# Minibinder variants against ribosomal protein bS6

The target was the small ribosomal subunit protein bS6 from the Patescibacteria group.

Target sequence: MAKEKWTYRLIFELDPSFKTEDCESVFDGIKFFGKGFGITFDKPESMGTKELAYEINGFNRAGFWVMRFLLDKKKSFDAFNVFLNREKKIIRYLILKI

Starting binder sequence: MKKKRSKRILFYSIEEELKEAKSKKSIKKIFKKLLKILKEQGVEVVGVSGKNEKDIFKMIVEYYEIILEKIIAQ

The predicted pose of the binder on its target:
């Protein structure tokens, strides 16, 4: 069995009422931006709709998503964080290195 | 199995400390403790949305359980 090569996780929350095309628009934006910085994403995985611990921007529930990725080049995460912070469809996000 | 239960107990303990914290200084200390525990478990937070430590803490705890369950299920 191959070792896990996807060492990063982008976890993000979307409007739970989004249809597939709305979600895919967000995924495509993330993939397009990341490609410019040598980031390679695995396919998005749904973690389901979950209640939030507190209300955020009028949401008390959210669709939870994970995109695993590799960082092919030594680059600052600052630009990636700026992009994610500017994406209004993303309620919250978290990036983990494992 | 024991490892997963131990992590949940640690997070519950930190969550209780946060509920009882009365000052921004106390909240920051508890948050740093959470980040240290995550790093000792091989998990490093490298990006996060959010403006204050309580909101970030709640998000990290919620996401960590989800991520840990996914990792274990592999």
């Amino acid at each position: 069995m191959a070792k896990e090569k996807w060492t990063y996780r982008l976890i993000f929350e979307l409007d739970p009422s989004f249809k597939t095309e709305d979600c895919e628009s967000v995924f495509d934006g993330i993939k397009f931006f990341g490609k410019g910085f040598g980031i390679t994403f695995d396919k998005p995985e749904s973690m389901g709709t979950k209640e939030l611990a507190y209300e955020i921007n009028g949401f008390n529930r959210a669709g939870f998503w994970v995109m695993r990725f590799l960082l092919d080049k030594k680059k600052s995460f600052d630009a990636f964080n700026v992009f994610l912070n500017r994406e209004k469809k993303i309620i919250r996000y978290l990036i983990l290195k494992i | 199995m024991k490892k997963k239960r131990s992590k949940r107990i640690l997070f519950y303990s930190i969550e209780e400390e946060l509920k009882e914290a009365k000052s921004k200084k106390s909240i920051k200390k508890i948050f740093k403790k959470l980040l240290k525990i995550l790093k000792e478990q091989g998990v490093e937070v490298v990006g996060v949305s959010g403006k204050n430590e309580k909101d970030i803490f709640k998000m990290i705890v919620e996401y960590y359980e989800i991520i840990l369950e996914k990792i274990i299920a592999q």

All structures and effects described here were computed, and none was confirmed by experiment.

1. With Val46 to Ile in the binder's strand, predicted affinity came out even with the starting design. Both residues formed a backbone hydrogen bond with target Ile95 and rested against Tyr8, Phe77 and Ile95. The longer side chain traded target Leu96 for Lys97, with no evident benefit. The starting design remained the current lead.

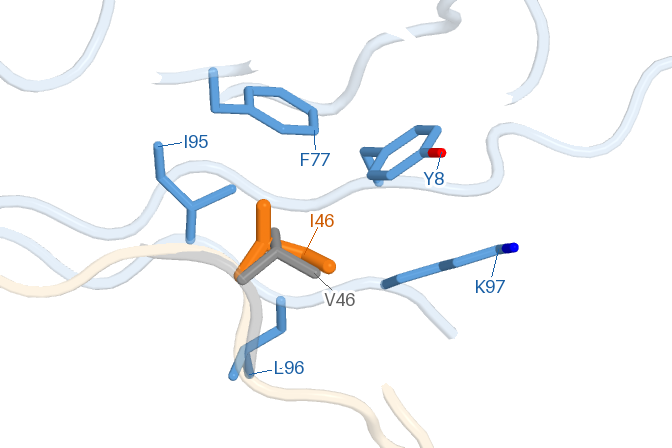
Val46 to Ile near target Tyr8, Phe77 and Ile95, with the old side chain gray, the new one orange and target residues blue. Each close-up shows one of several predicted models, with close polar atoms joined by dashes; only those that persist from model to model count as bonds in the text.

2. Under Lys70 to Asn in the binder's third helix, modelled binding was preserved. Lysine had formed a salt bridge with target Glu45 and touched Met47, whereas asparagine hydrogen-bonded to target Arg9. One polar contact may have compensated for the other. The replacement was not kept.

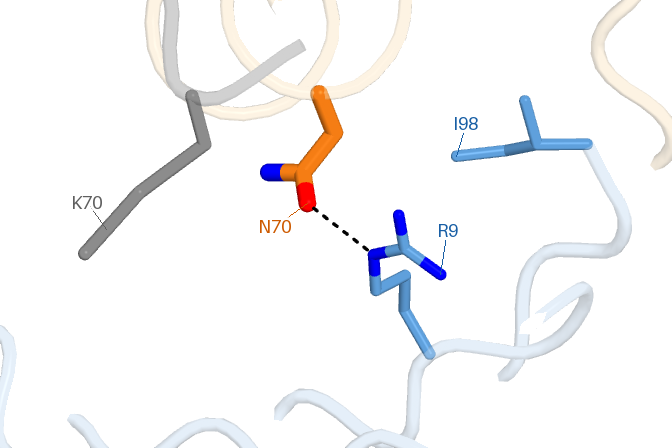
Lys70 to Asn near target Arg9 and Ile98, with the old binder laid onto the new pose.

3. For Glu44 to Tyr in the binder's strand, the affinity prediction showed no real departure from the current lead. Either residue met target Lys97 through a backbone hydrogen bond, which does not require a particular side chain. The ring found no partner, and Glu44 stayed.

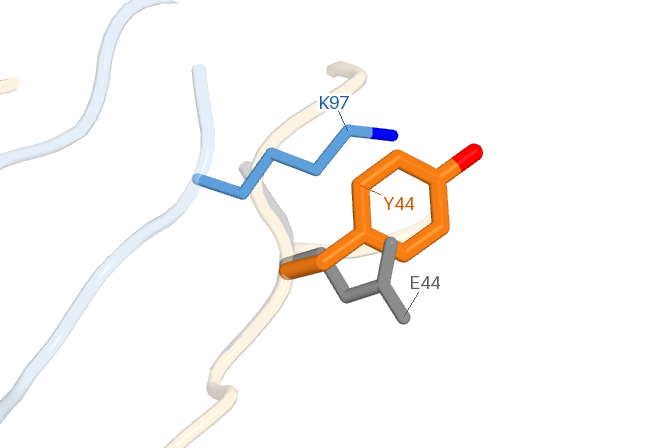
Glu44 to Tyr beside target Lys97.

4. In the Val45 to Met variant, predicted recognition of the target was intact. This strand residue still lay against target Leu96 and now also reached Leu94, while binder Tyr63 stopped leaning on target Glu13. The extra hydrophobic reach brought no net gain and was not adopted.

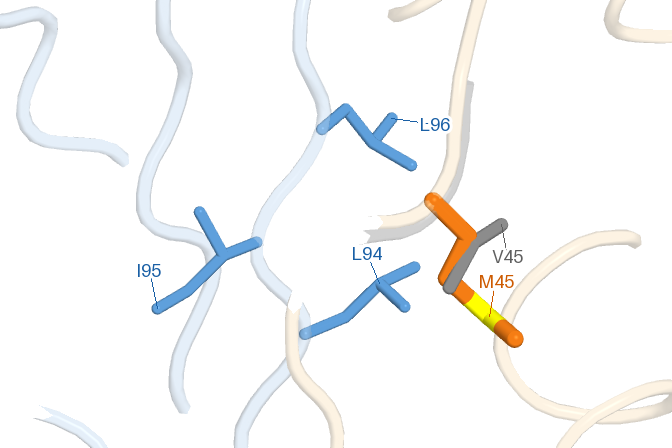
Val45 to Met beside target Leu94, Ile95 and Leu96.

5. With Ser49 to Trp, in the loop after the binder's strand, predicted affinity came out far behind the current lead. Serine had hydrogen-bonded to the backbone of target Tyr93 through both its main chain and its hydroxyl. The variant could not be placed reliably on the target, possibly because a bulky indole did not fit where the small serine had sat. It was discarded.

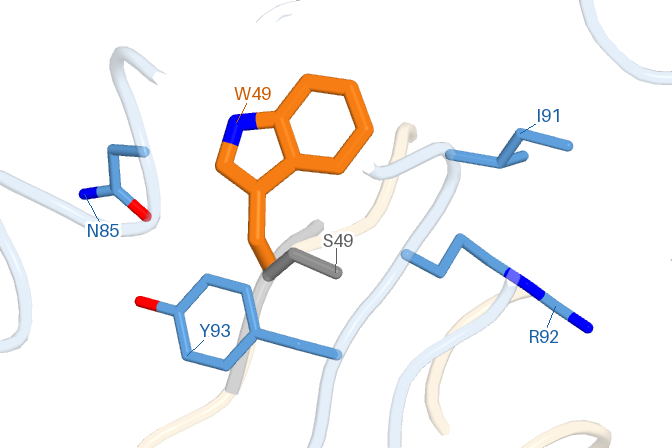
Ser49 to Trp near target Asn85, Arg92 and Tyr93.

6. Under Glu62 to Asp, Ile66 to Leu and Ile67 to Glu, all in the binder's third helix, modelled binding improved. Asp62 gave up a salt bridge with target Arg92 and settled against Lys50 and Phe64, still close to the like-charged Glu13. Leu66 kept the contacts with target Met47, Lys50 and Phe64. Glu67 exchanged hydrophobic contact with target Ile11 and Leu96 for a salt bridge with Arg9. That charge pair may have helped, but no replacement was tested alone. This variant became the current lead.

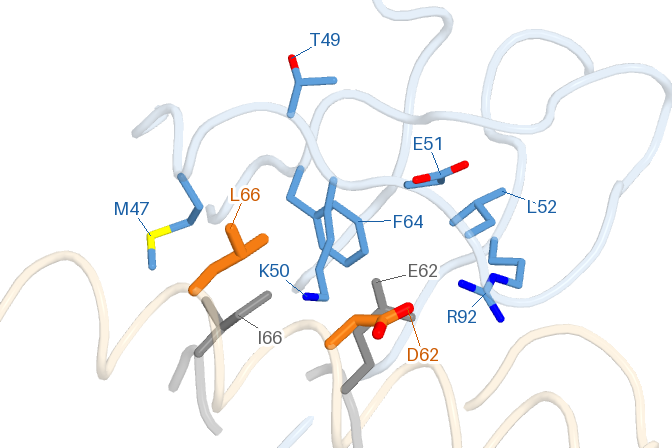
Glu62 to Asp and Ile66 to Leu near target Met47, Lys50, Phe64 and Arg92.

7. For Glu65 to Leu, Leu66 to Asn and Lys70 to Phe in the same helix, the affinity prediction showed a decline. Leu65 could not keep the salt bridge to target Lys50, and polar Asn66 lost target Met47 and Phe64. Phe70 made no lasting contact, where lysine had bonded to the backbone of target Ser46 and touched Met47. The bridge from binder Glu67 to target Arg9 also disappeared. Any of these losses could have contributed, and the set was dropped.

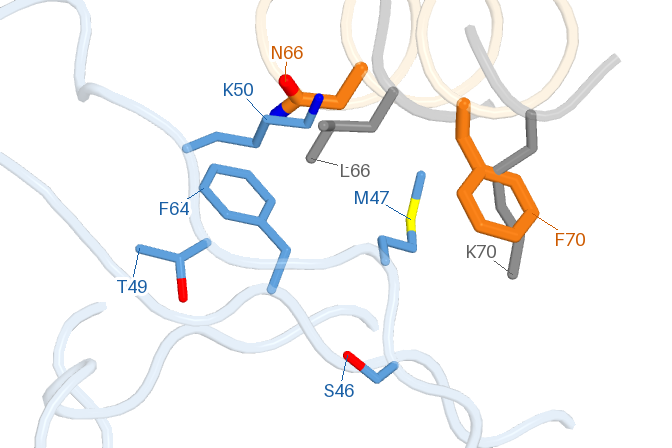
Leu66 to Asn and Lys70 to Phe near target Ser46, Met47, Lys50 and Phe64.

8. In the Glu44 to Asp variant, recognition of the target was predicted to be unchanged. The shorter acid kept the backbone hydrogen bond to target Lys97, as tyrosine had, again suggesting that the main chain mattered most here. The current lead stood.

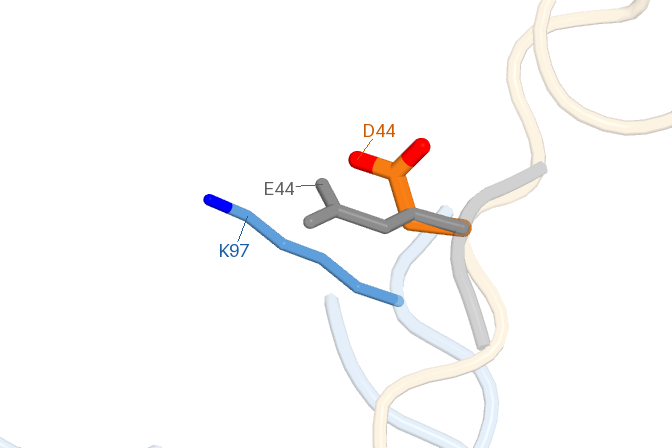
Glu44 to Asp beside target Lys97.

9. With Val48 to Asp, Ser49 to Val and Tyr63 to Met, computed affinity fell far behind the current lead. No dependable bound arrangement emerged. The replacements put a charge at the end of the binder's strand, removed the hydroxyl that bonded to target Tyr93, and took away a helix residue that had hydrogen-bonded to target Arg9 while covering Ile11, Val66 and Leu96. Their effects could not be separated, and none was kept.

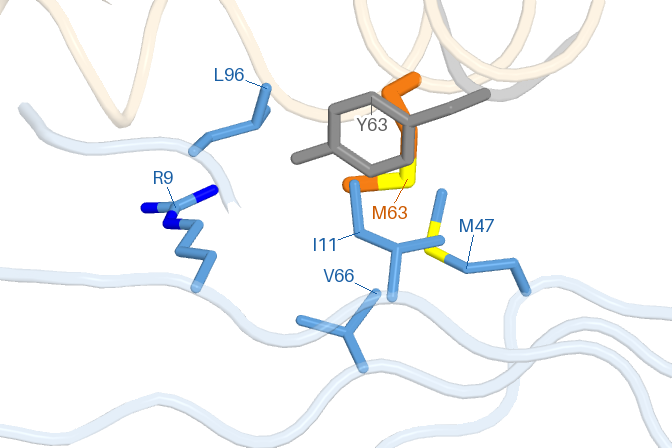
Tyr63 to Met among target Arg9, Ile11, Val66 and Leu96.

10. Under Ser49 to Asn, Lys54 to Gly and Ile60 to Met, predicted binding was severely impaired. Asn49 reproduced serine's contacts with target Arg92 and Tyr93, Met60 still met target Leu94, and Gly54 lost only a glancing contact with target Tyr54. The contacts therefore did not explain the size of the drop, though glycine may have loosened the binder's third helix. The variant was set aside.

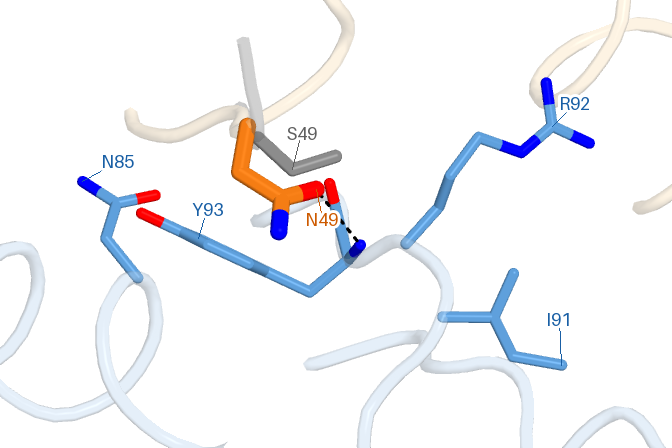
Ser49 to Asn near target Asn85, Arg92 and Tyr93.

11. For Val48 to Trp, expected affinity stayed about level with the current lead. Both residues made a hydrogen bond from their backbone to target Tyr93, and the indole added no steady contact. Bulk was thus tolerated here, unlike at neighbouring binder position 49. Val48 was retained.

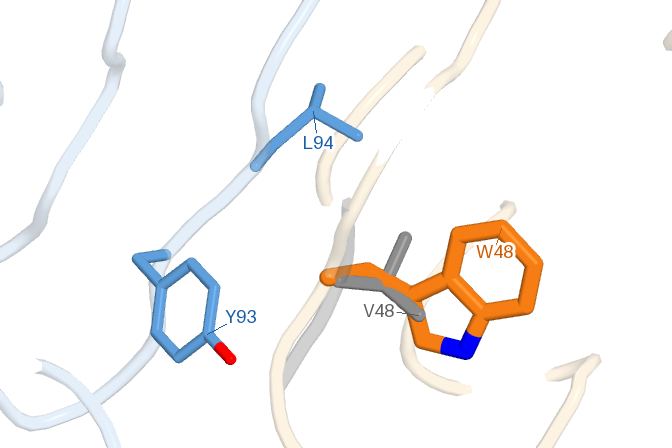
Val48 to Trp beside target Tyr93 and Leu94.

12. In the variant combining Ser49 to Lys, Ile60 to Val and Glu67 to Asp, modelled recognition was much poorer. Lys49 kept the main-chain pairing with target Tyr93, but its side chain bonded instead to the backbones of target Asn85, Glu87 and Ile90. Val60 still touched target Leu94, and Asp67 still paired with target Arg9. The contacts offered no clear cause, although every variant lacking Ser49 had fared badly. The current lead was unchanged.

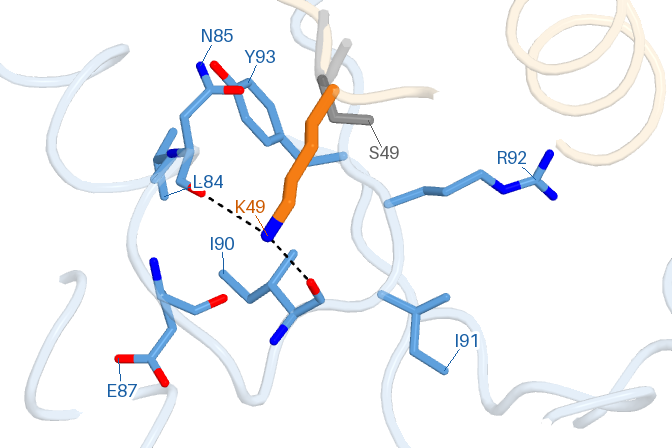
Ser49 to Lys near target Asn85, Glu87, Ile90 and Tyr93.

13. With Gly47 to Ala in the binder's strand, predicted affinity came out ahead of the current lead. Alanine kept the backbone hydrogen bond with target Ile95 and added a methyl group against that residue. Binder Glu44 also gained a salt bridge to target Lys97, although binder Val48 lost its bond to target Tyr93. The methyl probably filled a small gap and may have steadied the strand, since alanine is less flexible than glycine. This variant became the current lead.

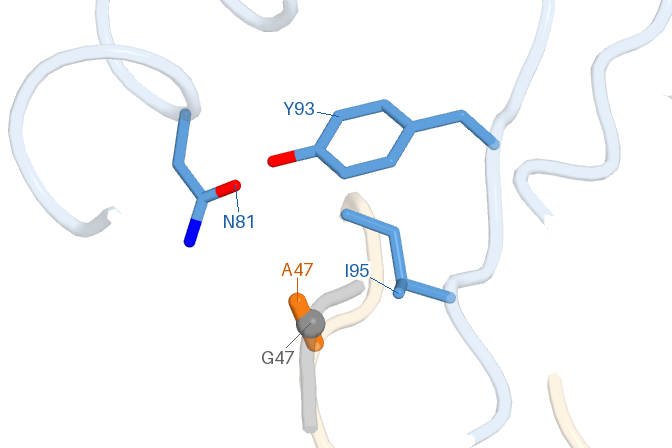
Gly47 to Ala near target Asn81, Tyr93 and Ile95.

14. Under Ser13 to Pro in the binder's first helix, computed binding improved. Neither residue made steady contact with the target, and the only gain was elsewhere, where binder Tyr63 returned to target Leu96. Proline restricts the backbone and may have acted through the binder's fold, but the contacts did not establish this. The replacement was carried into the current lead.

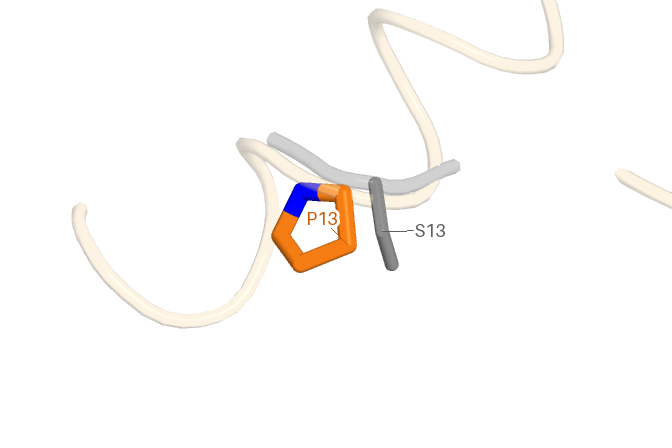
Ser13 to Pro in the binder, with no target residue close enough to be drawn.

15. For Val48 to Thr, Met59 to Leu and Ile60 to Val, the affinity prediction showed a steep decline. In the third helix, Met59 had spanned target Ile11, Glu13, Phe64, Arg92, Tyr93 and Leu94, whereas the shorter, branched leucine reached only Arg92, Tyr93 and Leu94. Thr48 bonded to the backbone of target Tyr93, and Val60 stayed on target Leu94. The lost reach at position 59 was a plausible cause, but was not isolated. The set was not kept.

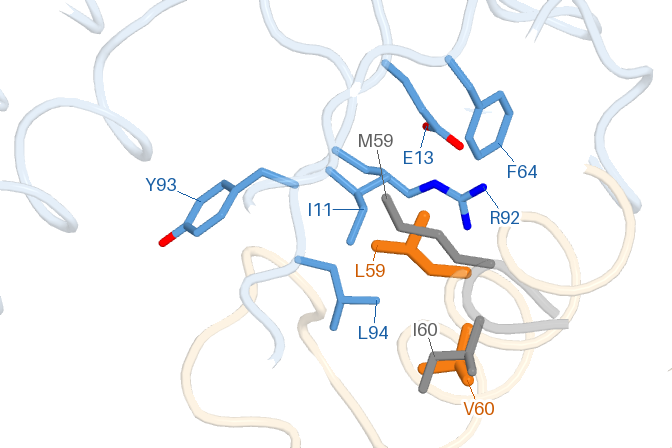
Met59 to Leu and Ile60 to Val near target Ile11, Phe64, Arg92 and Leu94.

16. In the Asp55 to Ala variant, predicted recognition of the target held steady. This third-helix residue lost its hydrogen bond to target Tyr54 but still rested against it, and its backbone now bonded to target Arg92. The carboxylate appeared dispensable, but removing it offered no advantage, so Asp55 stayed.

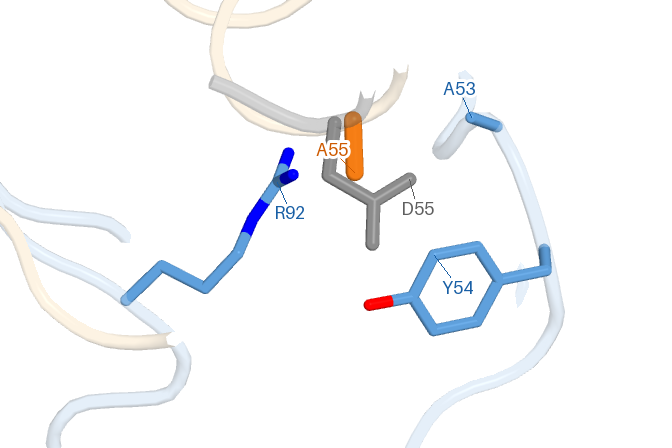
Asp55 to Ala near target Ala53, Tyr54 and Arg92.

17. With Val48 to Ala, Asp55 to Ala and Lys58 to Phe, modelled affinity came out behind the current lead. Ala48, like valine, only grazed target Tyr93 and Leu94, and Ala55 no longer touched target Tyr54. Phe58 stayed against target Ala53 but could not replace lysine's hydrogen bond to the Glu51 backbone. Binder Met59 and Tyr63 both lost target Phe64. Since Asp55 to Ala had been neutral alone, the other replacements or the combination were probably responsible. The variant was dropped.

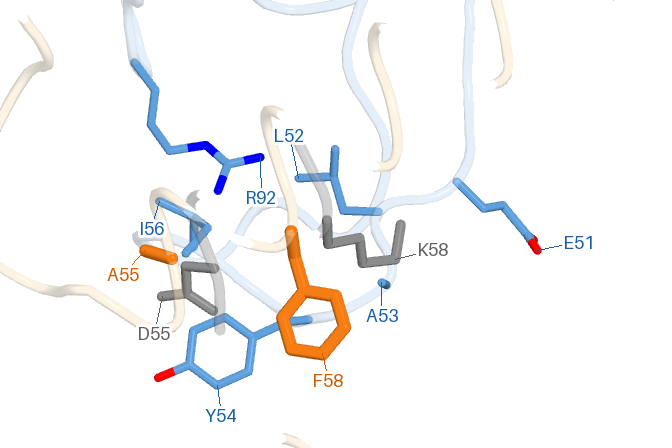
Asp55 to Ala and Lys58 to Phe near target Glu51, Ala53, Tyr54 and Arg92.

The best design overall was variant 14, which carried Ser13 to Pro, Gly47 to Ala, Glu62 to Asp, Ile66 to Leu and Ile67 to Glu. Its predicted binding was far better than that of the starting design.

Final binder sequence: MKKKRSKRILFYPIEEELKEAKSKKSIKKIFKKLLKILKEQGVEVVAVSGKNEKDIFKMIVDYYELELEKIIAQ

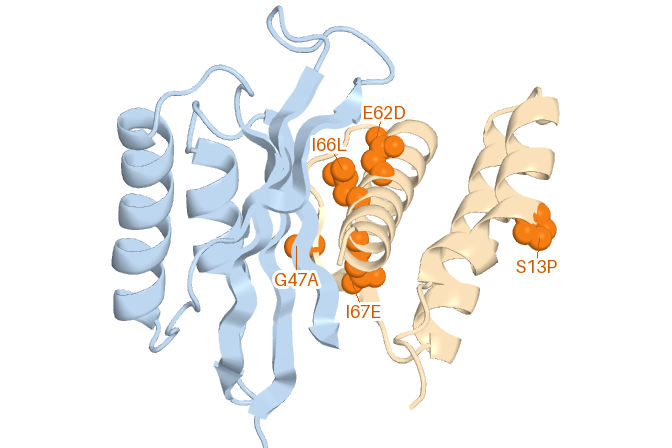
The final complex, with the target pale blue, the binder pale orange and side chains that differ from the start as orange spheres.

The predictions favored a binder whose residues 44 to 49 paired, backbone to backbone, with target Tyr93, Ile95 and Lys97. Alanine was preferred to glycine at binder position 47, and serine was the best residue tried at 49. Positions 44, 45, 46 and 48 each accepted a larger side chain without benefit. Away from the interface, proline was favored at binder position 13.

Along the binder's third helix, the favored arrangement placed hydrophobic Met59, Ile60, Tyr63 and Leu66 over target Ile11, Met47, Phe64, Leu94 and Leu96. Around them, binder Glu67 paired with target Arg9, binder Glu65 and Glu69 paired with target Lys50, and binder Lys58 bonded to the target's Glu51 backbone.

The predictions argued most directly against bulk at binder position 49. They also disfavored variants that replaced Met59, Ile60 or Tyr63, made position 66 polar, or put hydrophobic residues at 58, 65 or 70, although those replacements were only tried in combination.